# Tuning a nanobody against a DUF596 protein

The target is a DUF596 domain-containing protein from Pseudomonadota bacteria. Its binding site combines helices rich in aromatic side chains with loops containing glycine and alanine.

Target sequence: MLTQEQIDFIYEDLIHAFDFLWFNIGHAYGMYAAQTDKDSFAERKNDFLFLLGKLLDEGKLKLAKKGKFLSGTTTELVEMFRKSFPDSDEAVDLGGAGIWFFTDECPAGAVWVFKEEGENEQGEKNEDCYLWT

Starting nanobody: AVQLQASGGGFVQPGGSLRLSCAASGFTVSDWVTGWFRQAPGKEREFVSAISPGSDATYYADSVKGRFTISRDNSKNTVYLQMNSLRAEDTATYYCAAKRTERTSPEYYHWYWGQGTQVTVSS

Co-folded model of the target and the binder:
Amino acid sequence: MLTQEQIDFIYEDLIHAFDFLWFNIGHAYGMYAAQTDKDSFAERKNDFLFLLGKLLDEGKLKLAKKGKFLSGTTTELVEMFRKSFPDSDEAVDLGGAGIWFFTDECPAGAVWVFKEEGENEQGEKNEDCYLWT
Amino acid sequence: AVQLQASGGGFVQPGGSLRLSCAASGFTVSDWVTGWFRQAPGKEREFVSAISPGSDATYYADSVKGRFTISRDNSKNTVYLQMNSLRAEDTATYYCAAKRTERTSPEYYHWYWGQGTQVTVSS
Repeated sequence: MLTQEQIDFIYEDLIHAFDFLWFNIGHAYGMYAAQTDKDSFAERKNDFLFLLGKLLDEGKLKLAKKGKFLSGTTTELVEMFRKSFPDSDEAVDLGGAGIWFFTDECPAGAVWVFKEEGENEQGEKNEDCYLWT
Repeated sequence: AVQLQASGGGFVQPGGSLRLSCAASGFTVSDWVTGWFRQAPGKEREFVSAISPGSDATYYADSVKGRFTISRDNSKNTVYLQMNSLRAEDTATYYCAAKRTERTSPEYYHWYWGQGTQVTVSS
């Protein structure tokens, strides 16, 4: 289970594909990218799913597949990931790089949402910006 | 500095073949995961294939299995993607990419990206 300090550290650099988020969770457990750790895997998977739900609820993240945003409640989207998520580091990493997150078995990719504050010169609120991973 | 130079794209008819090359500098290709991604207009970037450091284990997206082959030539520090039985849905910009797998400080284990090479499959 991540501490608030570990979550705050992870939040400092979010704007990547989900393999990076998985790797940063591993780092909070003292792991490097190429490591496996059977004893922590279930806890790290739960932390990933928790952060996924948190980021969706905060509006920082949307999910997309093949260029289309996914719809659903946060609970539905997190459960979709839980059902698909591999059962071992070896199955996630597929050679040490988190390749599973890029395969068709992974249900979605990350789209990061940037809130634009204020109004344009016409008094209209600025639109959100997206970073597609 | 890490650099990846993709080449070999072009126009081809459905059922045709192309071979892409990715020349790397600033790292040794057998030490990192190296692979190919592609992006069609209006779509997210998708994984195509990767080759593991050291073991030569290979990985493929389901959509390309049996048609594409990734390989590595360590003497030329180059990774190849042989694309056979090409289909219209293979049309995309293809990117070579690499990621560190060594045990170092993990501040940023991001993918390094080359410039893309265009593959167009059209009847």

Numbering runs sequentially along each chain, without an antibody scheme. All structures and binding effects here are model predictions, so experiments could tell a different story.

At the start, the nanobody's framework residues F37 and F47 rest against target F102, while Y59 in its CDR2 loop meets target L94 and G95. Its CDR3 loop stretches across target D19, F23, H27, Y32 and A97. Each trial alters the current lead, the best design so far, and is judged against it.

## Trial 1: W111->H

Replacing CDR3's W111 with histidine is predicted to destabilize the complex severely. The tryptophan hydrogen-bonds to target D19 and lies against A97, I99 and F102. Histidine is probably too small and polar to cover this hydrophobic patch, although the mutant yields no reliable pose to inspect. The starting design stays.

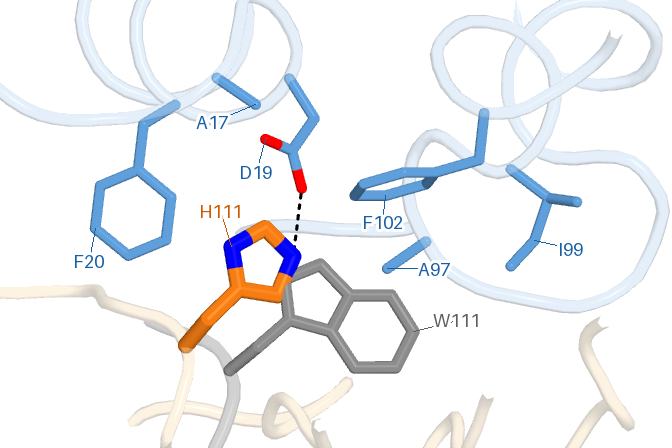
W111->H near target D19, A97, I99 and F102, with the old side chain gray, the new one orange and target residues blue. In every panel, a dashed line is a polar contact in that particular model; some don't hold up in repeat predictions, and the text doesn't count them.

## Trial 2: R103->V and P106->R

Together, the CDR3 mutations R103->V and P106->R are predicted to stabilize the complex greatly, and both enter the current lead. Arginine at 103 leaned on target Y32, whereas valine meets F23 and forms a backbone hydrogen bond with A33. Proline at 106 touched target H27, whereas arginine reaches F9, F20 and F23, hydrogen-bonds to the F9 backbone and forms a salt bridge with E12.

Arginine's long stem and charged tip plausibly suit aromatic rings beside an acid, but the trial cannot divide the credit between the mutations.

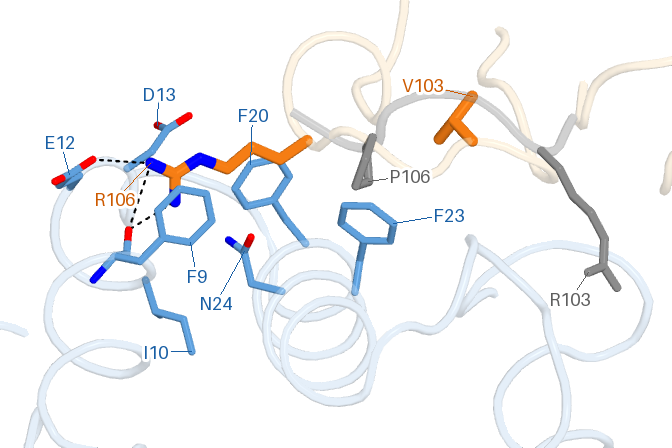
R103->V and P106->R with target F9, E12, F20 and F23.

## Trial 3: V103->I

V103->I is predicted to destabilize the complex, so valine stays. Isoleucine keeps the backbone bond to target A33 but loses contact with F23, and binder T101 leaves target G96. Even one extra carbon may disturb how the loop sits.

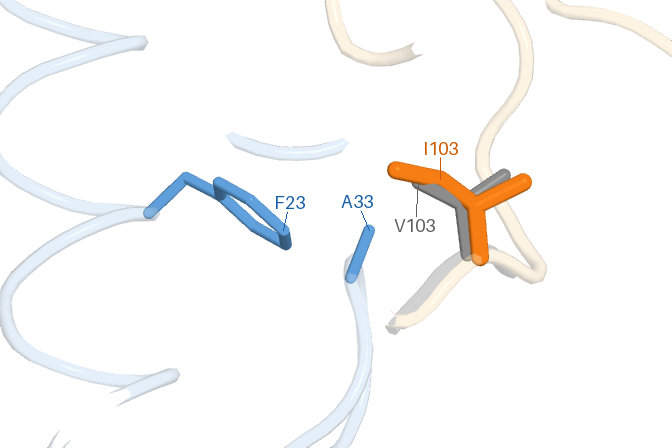
V103->I beside target F23 and A33.

## Trial 4: V33->H and R106->L

Strong destabilization is predicted when V33->H in CDR1 accompanies R106->L, and neither is kept. Histidine settles against target G96, which valine only grazed. Leucine contacts target F20, N24 and H27, but cannot reproduce arginine's bonds to F9 and E12. The nanobody shifts, gaining framework contacts while losing CDR3 hydrogen bonds to target A33 and A97. Either mutation could be responsible.

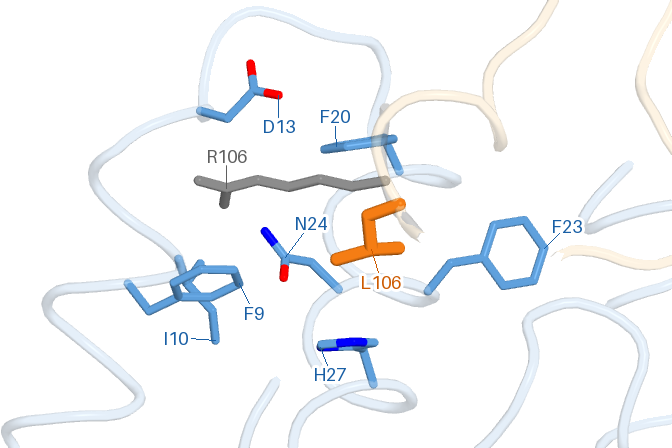
R106->L among target F9, F20, N24 and H27.

## Trial 5: V103->Y

With V103->Y, the complex is predicted to be destabilized, and the current lead stands. Tyrosine spreads over target F23, M31, Y32 and A33, and its backbone bonds to Y32 in place of A33. The pose moves, making new contacts but breaking hydrogen bonds to target A97 and H27. The extra local packing may not repay that rearrangement.

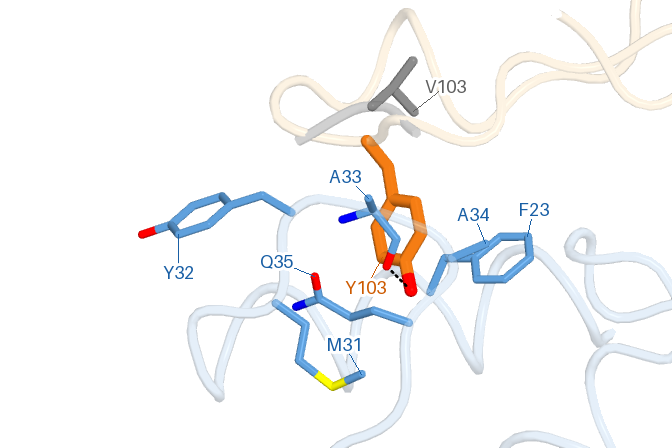
V103->Y with target F23, M31, Y32 and A33.

## Trial 6: R106->F and Y109->H

Pairing R106->F with Y109->H in CDR3 is predicted to destabilize the complex, so both are dropped. Phenylalanine finds no lasting partner, giving up arginine's links to target F9 and E12. Tyrosine at 109 covered target D19, F20, F23 and A33, while histidine retains only F23 in a shifted pose. Offering rings to an aromatic surface does not seem to be enough.

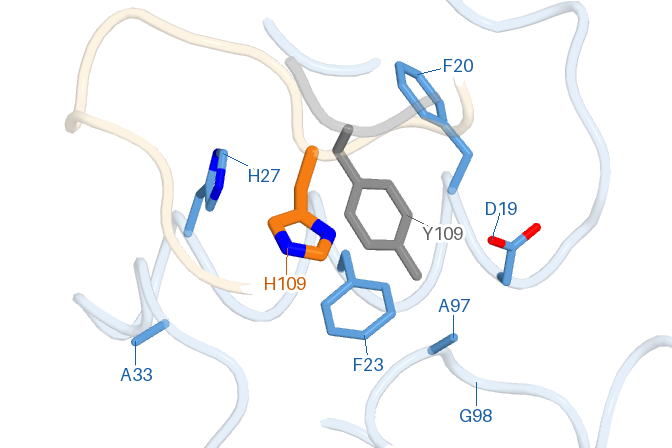
Y109->H near target D19, F20, F23 and A33.

## Trial 7: Y109->Q

On its own, Y109->Q is predicted to destabilize the complex. Glutamine still reaches target F20, F23 and A33 but leaves D19. Binder V103 also loses its backbone bond to target A33, though the framework gains polar contacts. A flexible amide probably fits the phenylalanines less well than a broad ring, and tyrosine is retained.

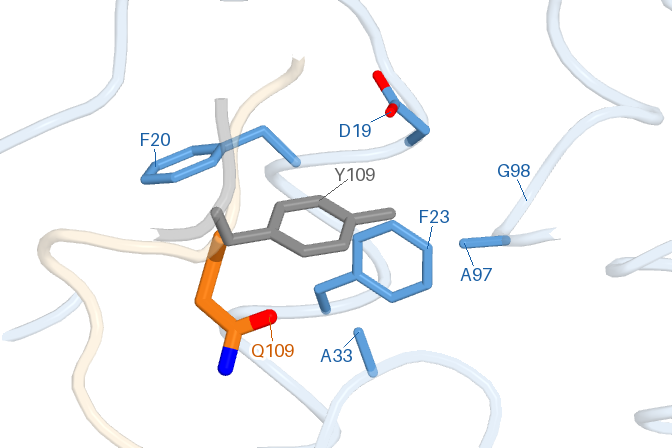
Y109->Q alongside target D19, F20, F23 and A33.

## Trial 8: P53->W and Y109->Q

Combining P53->W in CDR2 with Y109->Q is also predicted to destabilize the complex, and neither carries forward. Proline only skimmed target G95, while tryptophan lies against A34 and G96. Glutamine again lacks the target D19 contact, and binder R106 loses target F23. Whatever the tryptophan adds, it does not rescue the glutamine variant.

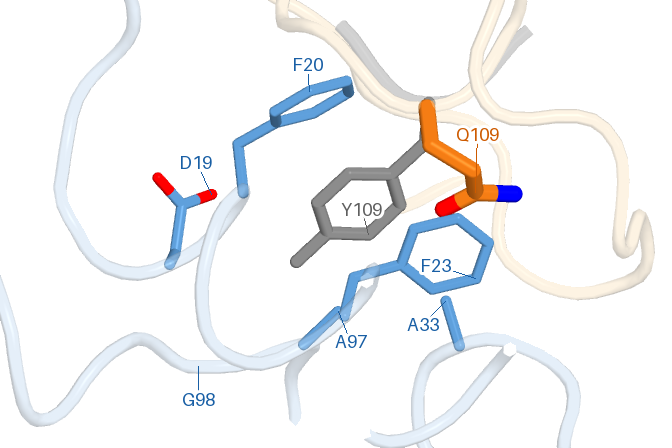
Y109->Q in the double mutant, with target D19, F20 and F23.

## Trial 9: T104->L

T104->L in CDR3 leaves predicted stability about the same, so threonine remains. Both residues touch target Y32 and make a backbone hydrogen bond to H27. The larger, greasier side chain finds no new partner.

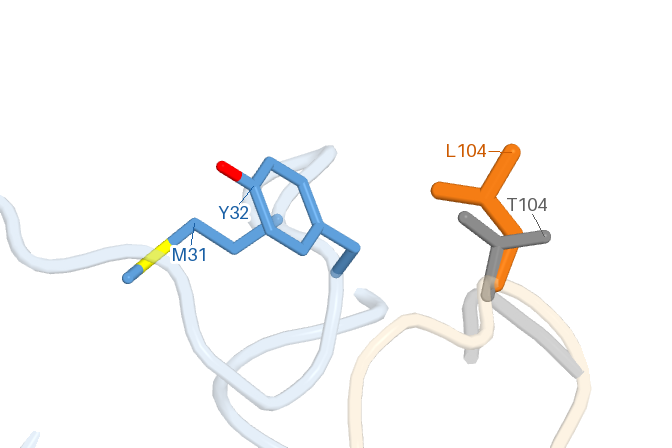
T104->L next to target M31 and Y32.

## Trial 10: R106->K and Y109->I

R106->K with Y109->I is predicted to destabilize the complex sharply, and the pair is discarded. Lysine keeps the positive charge and hydrogen-bonds to target N24, yet loses the E12 salt bridge and the F9 backbone bond. Isoleucine holds target F20 and F23 but trades D19 and A33 for N24. As the pose shifts, binder W111 parts from target F102. Preserving charge and hydrophobicity apparently does not preserve the fit.

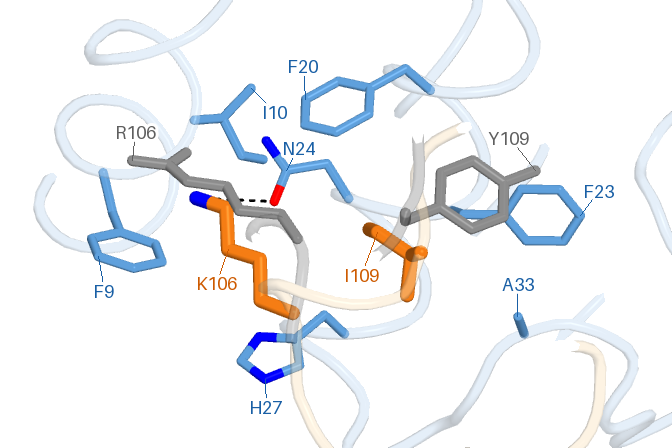
R106->K and Y109->I with target F9, F20, F23 and N24.

## Trial 11: T104->I

T104->I is predicted to stabilize the complex and joins the current lead. Isoleucine keeps the contact with target Y32 and loses the backbone bond to H27, so the contacts do not explain the gain. Since leucine was neutral, the benefit may come from adding hydrophobic surface while keeping threonine's branch next to the backbone.

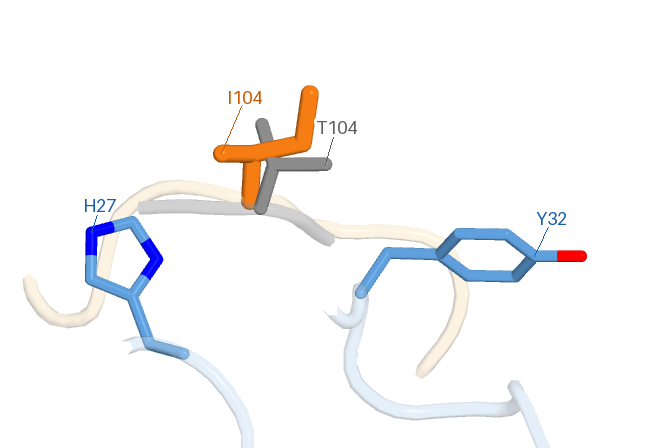
T104->I beside target H27 and Y32.

## Trial 12: V33->Y and K99->F

Stabilization of the complex is predicted for V33->Y in CDR1 with K99->F in CDR3, and both are carried forward. Tyrosine meets target G96, where valine met A97. Lysine's salt bridge to target D19 and hydrogen bond to the A97 backbone disappear, while phenylalanine nestles among F23, A33 and A97.

The pose adjusts, and binder F47 gains a backbone bond with target F102. Burying a ring in nonpolar surroundings may outweigh the lost charge pair, though neither mutation is tested alone.

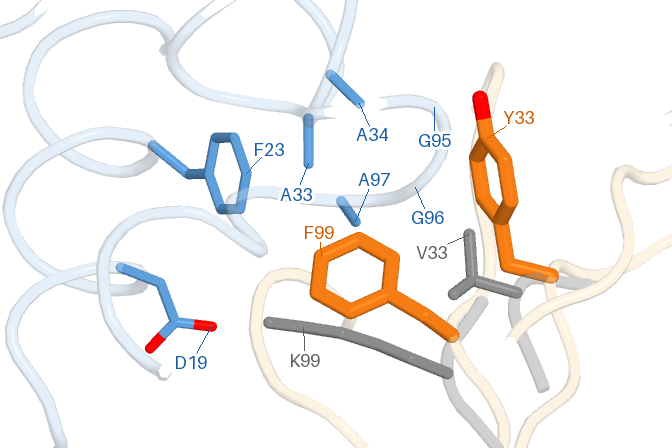
V33->Y and K99->F with target D19, F23, A33, G96 and A97.

## Trial 13: Y33->V and I104->Y

Little change in stability is predicted for Y33->V with I104->Y, and the current lead is kept. Valine touches target G96 just as tyrosine did. At binder position 104, tyrosine keeps target G30 and M31 but exchanges Y32 for contact and a hydrogen bond with H27. Unless opposing effects cancel, the ring at binder position 33 is dispensable.

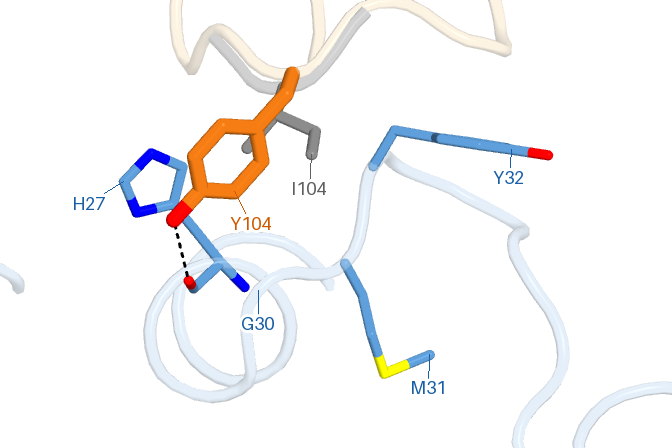
I104->Y near target H27, G30, M31 and Y32.

## Trial 14: T101->S and Y109->W

The CDR3 pair T101->S and Y109->W is predicted to destabilize the complex heavily and is rejected. Serine loses threonine's hydrogen bond to the target A33 backbone. Tryptophan covers much the same surface as tyrosine, but loses target Y32 and the bond to the M31 backbone. Binder I104 also lets go of target G30 and M31. A looser grip on this target loop is a likely cause, with each mutation's share unknown.

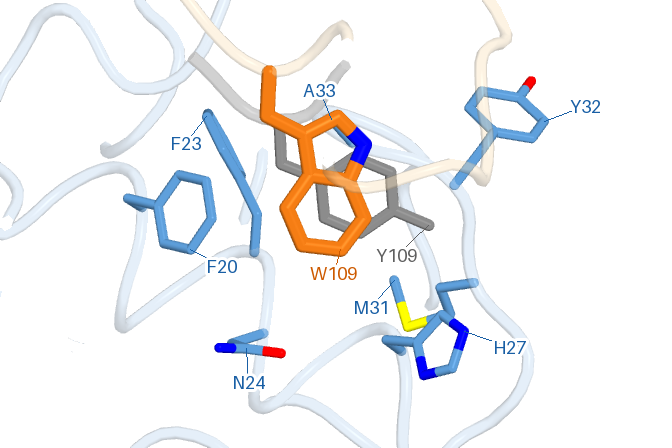
Y109->W among target F20, F23, H27, M31 and Y32.

## Trial 15: R106->P and H110->G

R106->P plus H110->G, both in CDR3, is predicted to destabilize the complex, so neither is adopted. Arginine's bonds to target F9, E12 and N24 give way to a faint proline contact with H27. Binder position 110 only brushes the target with either residue. The lost bonds may matter, and glycine could also make the loop floppier.

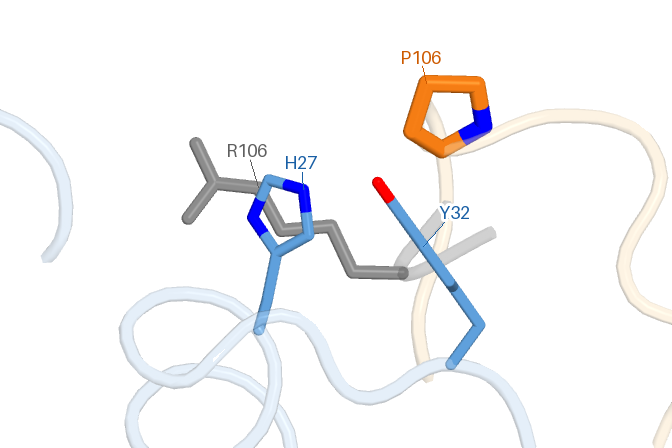
R106->P near target H27 and Y32, with the old binder overlaid on the new pose.

## Trial 16: E102->D and R106->P

When R106->P comes with E102->D in CDR3, predicted stability is essentially unchanged, and the current lead stays. Aspartate keeps glutamate's contact with target Y32 and adds a hydrogen bond to it. Proline again forfeits arginine's polar bonds, but now sits against target F9 and H27, while binder H110 engages target F20. These gains may compensate, suggesting that arginine is replaceable in some settings.

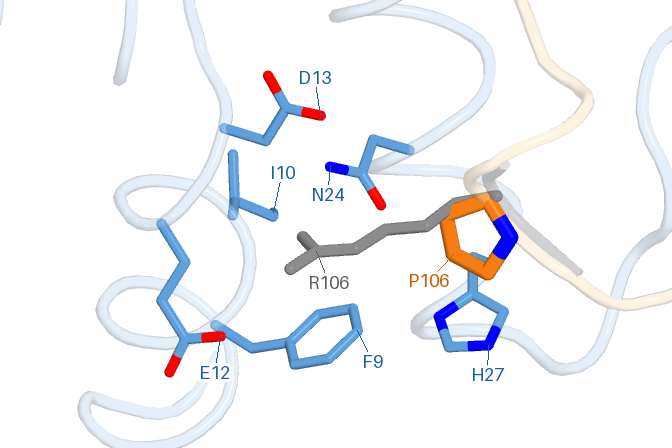
R106->P with target F9, E12, N24 and H27.

## Trial 17: V103->Y

Made in the current lead, V103->Y is again predicted to destabilize the complex, and valine remains. This time both side chains merely graze target Y32. Binder R106 loses its hydrogen bond to target N24, while binder Y109 gains contact there. These small changes do not clearly explain the result.

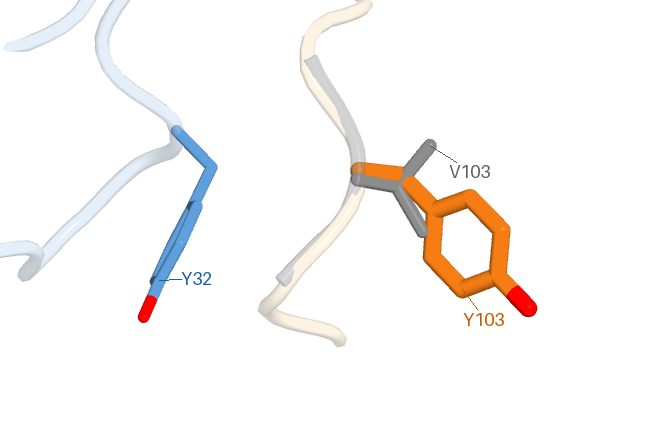
V103->Y beside target Y32.

## Trial 18: F99->S

F99->S is predicted to destabilize the complex greatly and is not kept. Phenylalanine bridged target F23, A33 and A97, whereas serine scarcely reaches A97. The pose shifts, and binder T101, E102 and I104 lose contacts with target A33, Y32 and G30, respectively. The ring probably both fills a hydrophobic space and braces the rest of CDR3.

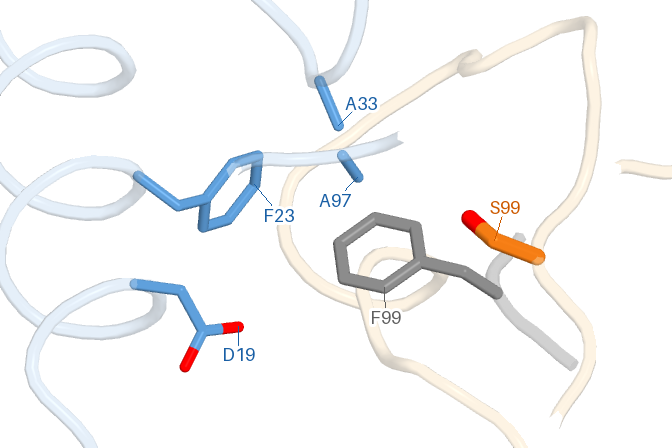
F99->S with target D19, F23, A33 and A97.

## The final design: V33->Y, K99->F, R103->V, T104->I and P106->R

The best design overall comes from trial 12 and includes the mutations from trials 2 and 11. It has a confidently modelled interface and is predicted to form a far more stable complex than the starting nanobody.

Final sequence: AVQLQASGGGFVQPGGSLRLSCAASGFTVSDWYTGWFRQAPGKEREFVSAISPGSDATYYADSVKGRFTISRDNSKNTVYLQMNSLRAEDTATYYCAAFRTEVISREYYHWYWGQGTQVTVSS

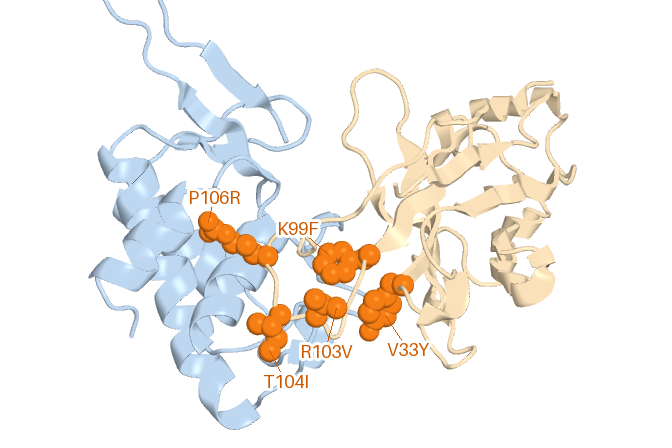
The final complex, with the target pale blue, the binder pale orange and side chains that differ from the start as orange spheres.

## What this target wants from a binder

The predictions favor an interface carried by CDR3 aromatics. Binder F99 sits among target F23, A33 and A97. Binder Y109 covers target F20 and F23 while bonding to the M31 backbone, and binder W111 lies over target A97, I99 and F102. Framework F37 and F47 also meet target F102, though no trial varies them.

Around this core, the favored binder residues are a compact valine at 103, isoleucine at 104, and arginine at 106 reaching target F9, E12 and N24. Threonine at 101 supplies a hydrogen bond to the target backbone. Binder position 33 appears more tolerant, and proline at 106 breaks even alongside E102->D.

The predictions argue against serine at binder position 99, histidine at 111, larger residues at 103 and replacing Y109, which fares poorly in every variant tried. Extra contacts alone are a weak guide, especially when they come at the cost of CDR3's hold on the target loop from G30 to A33.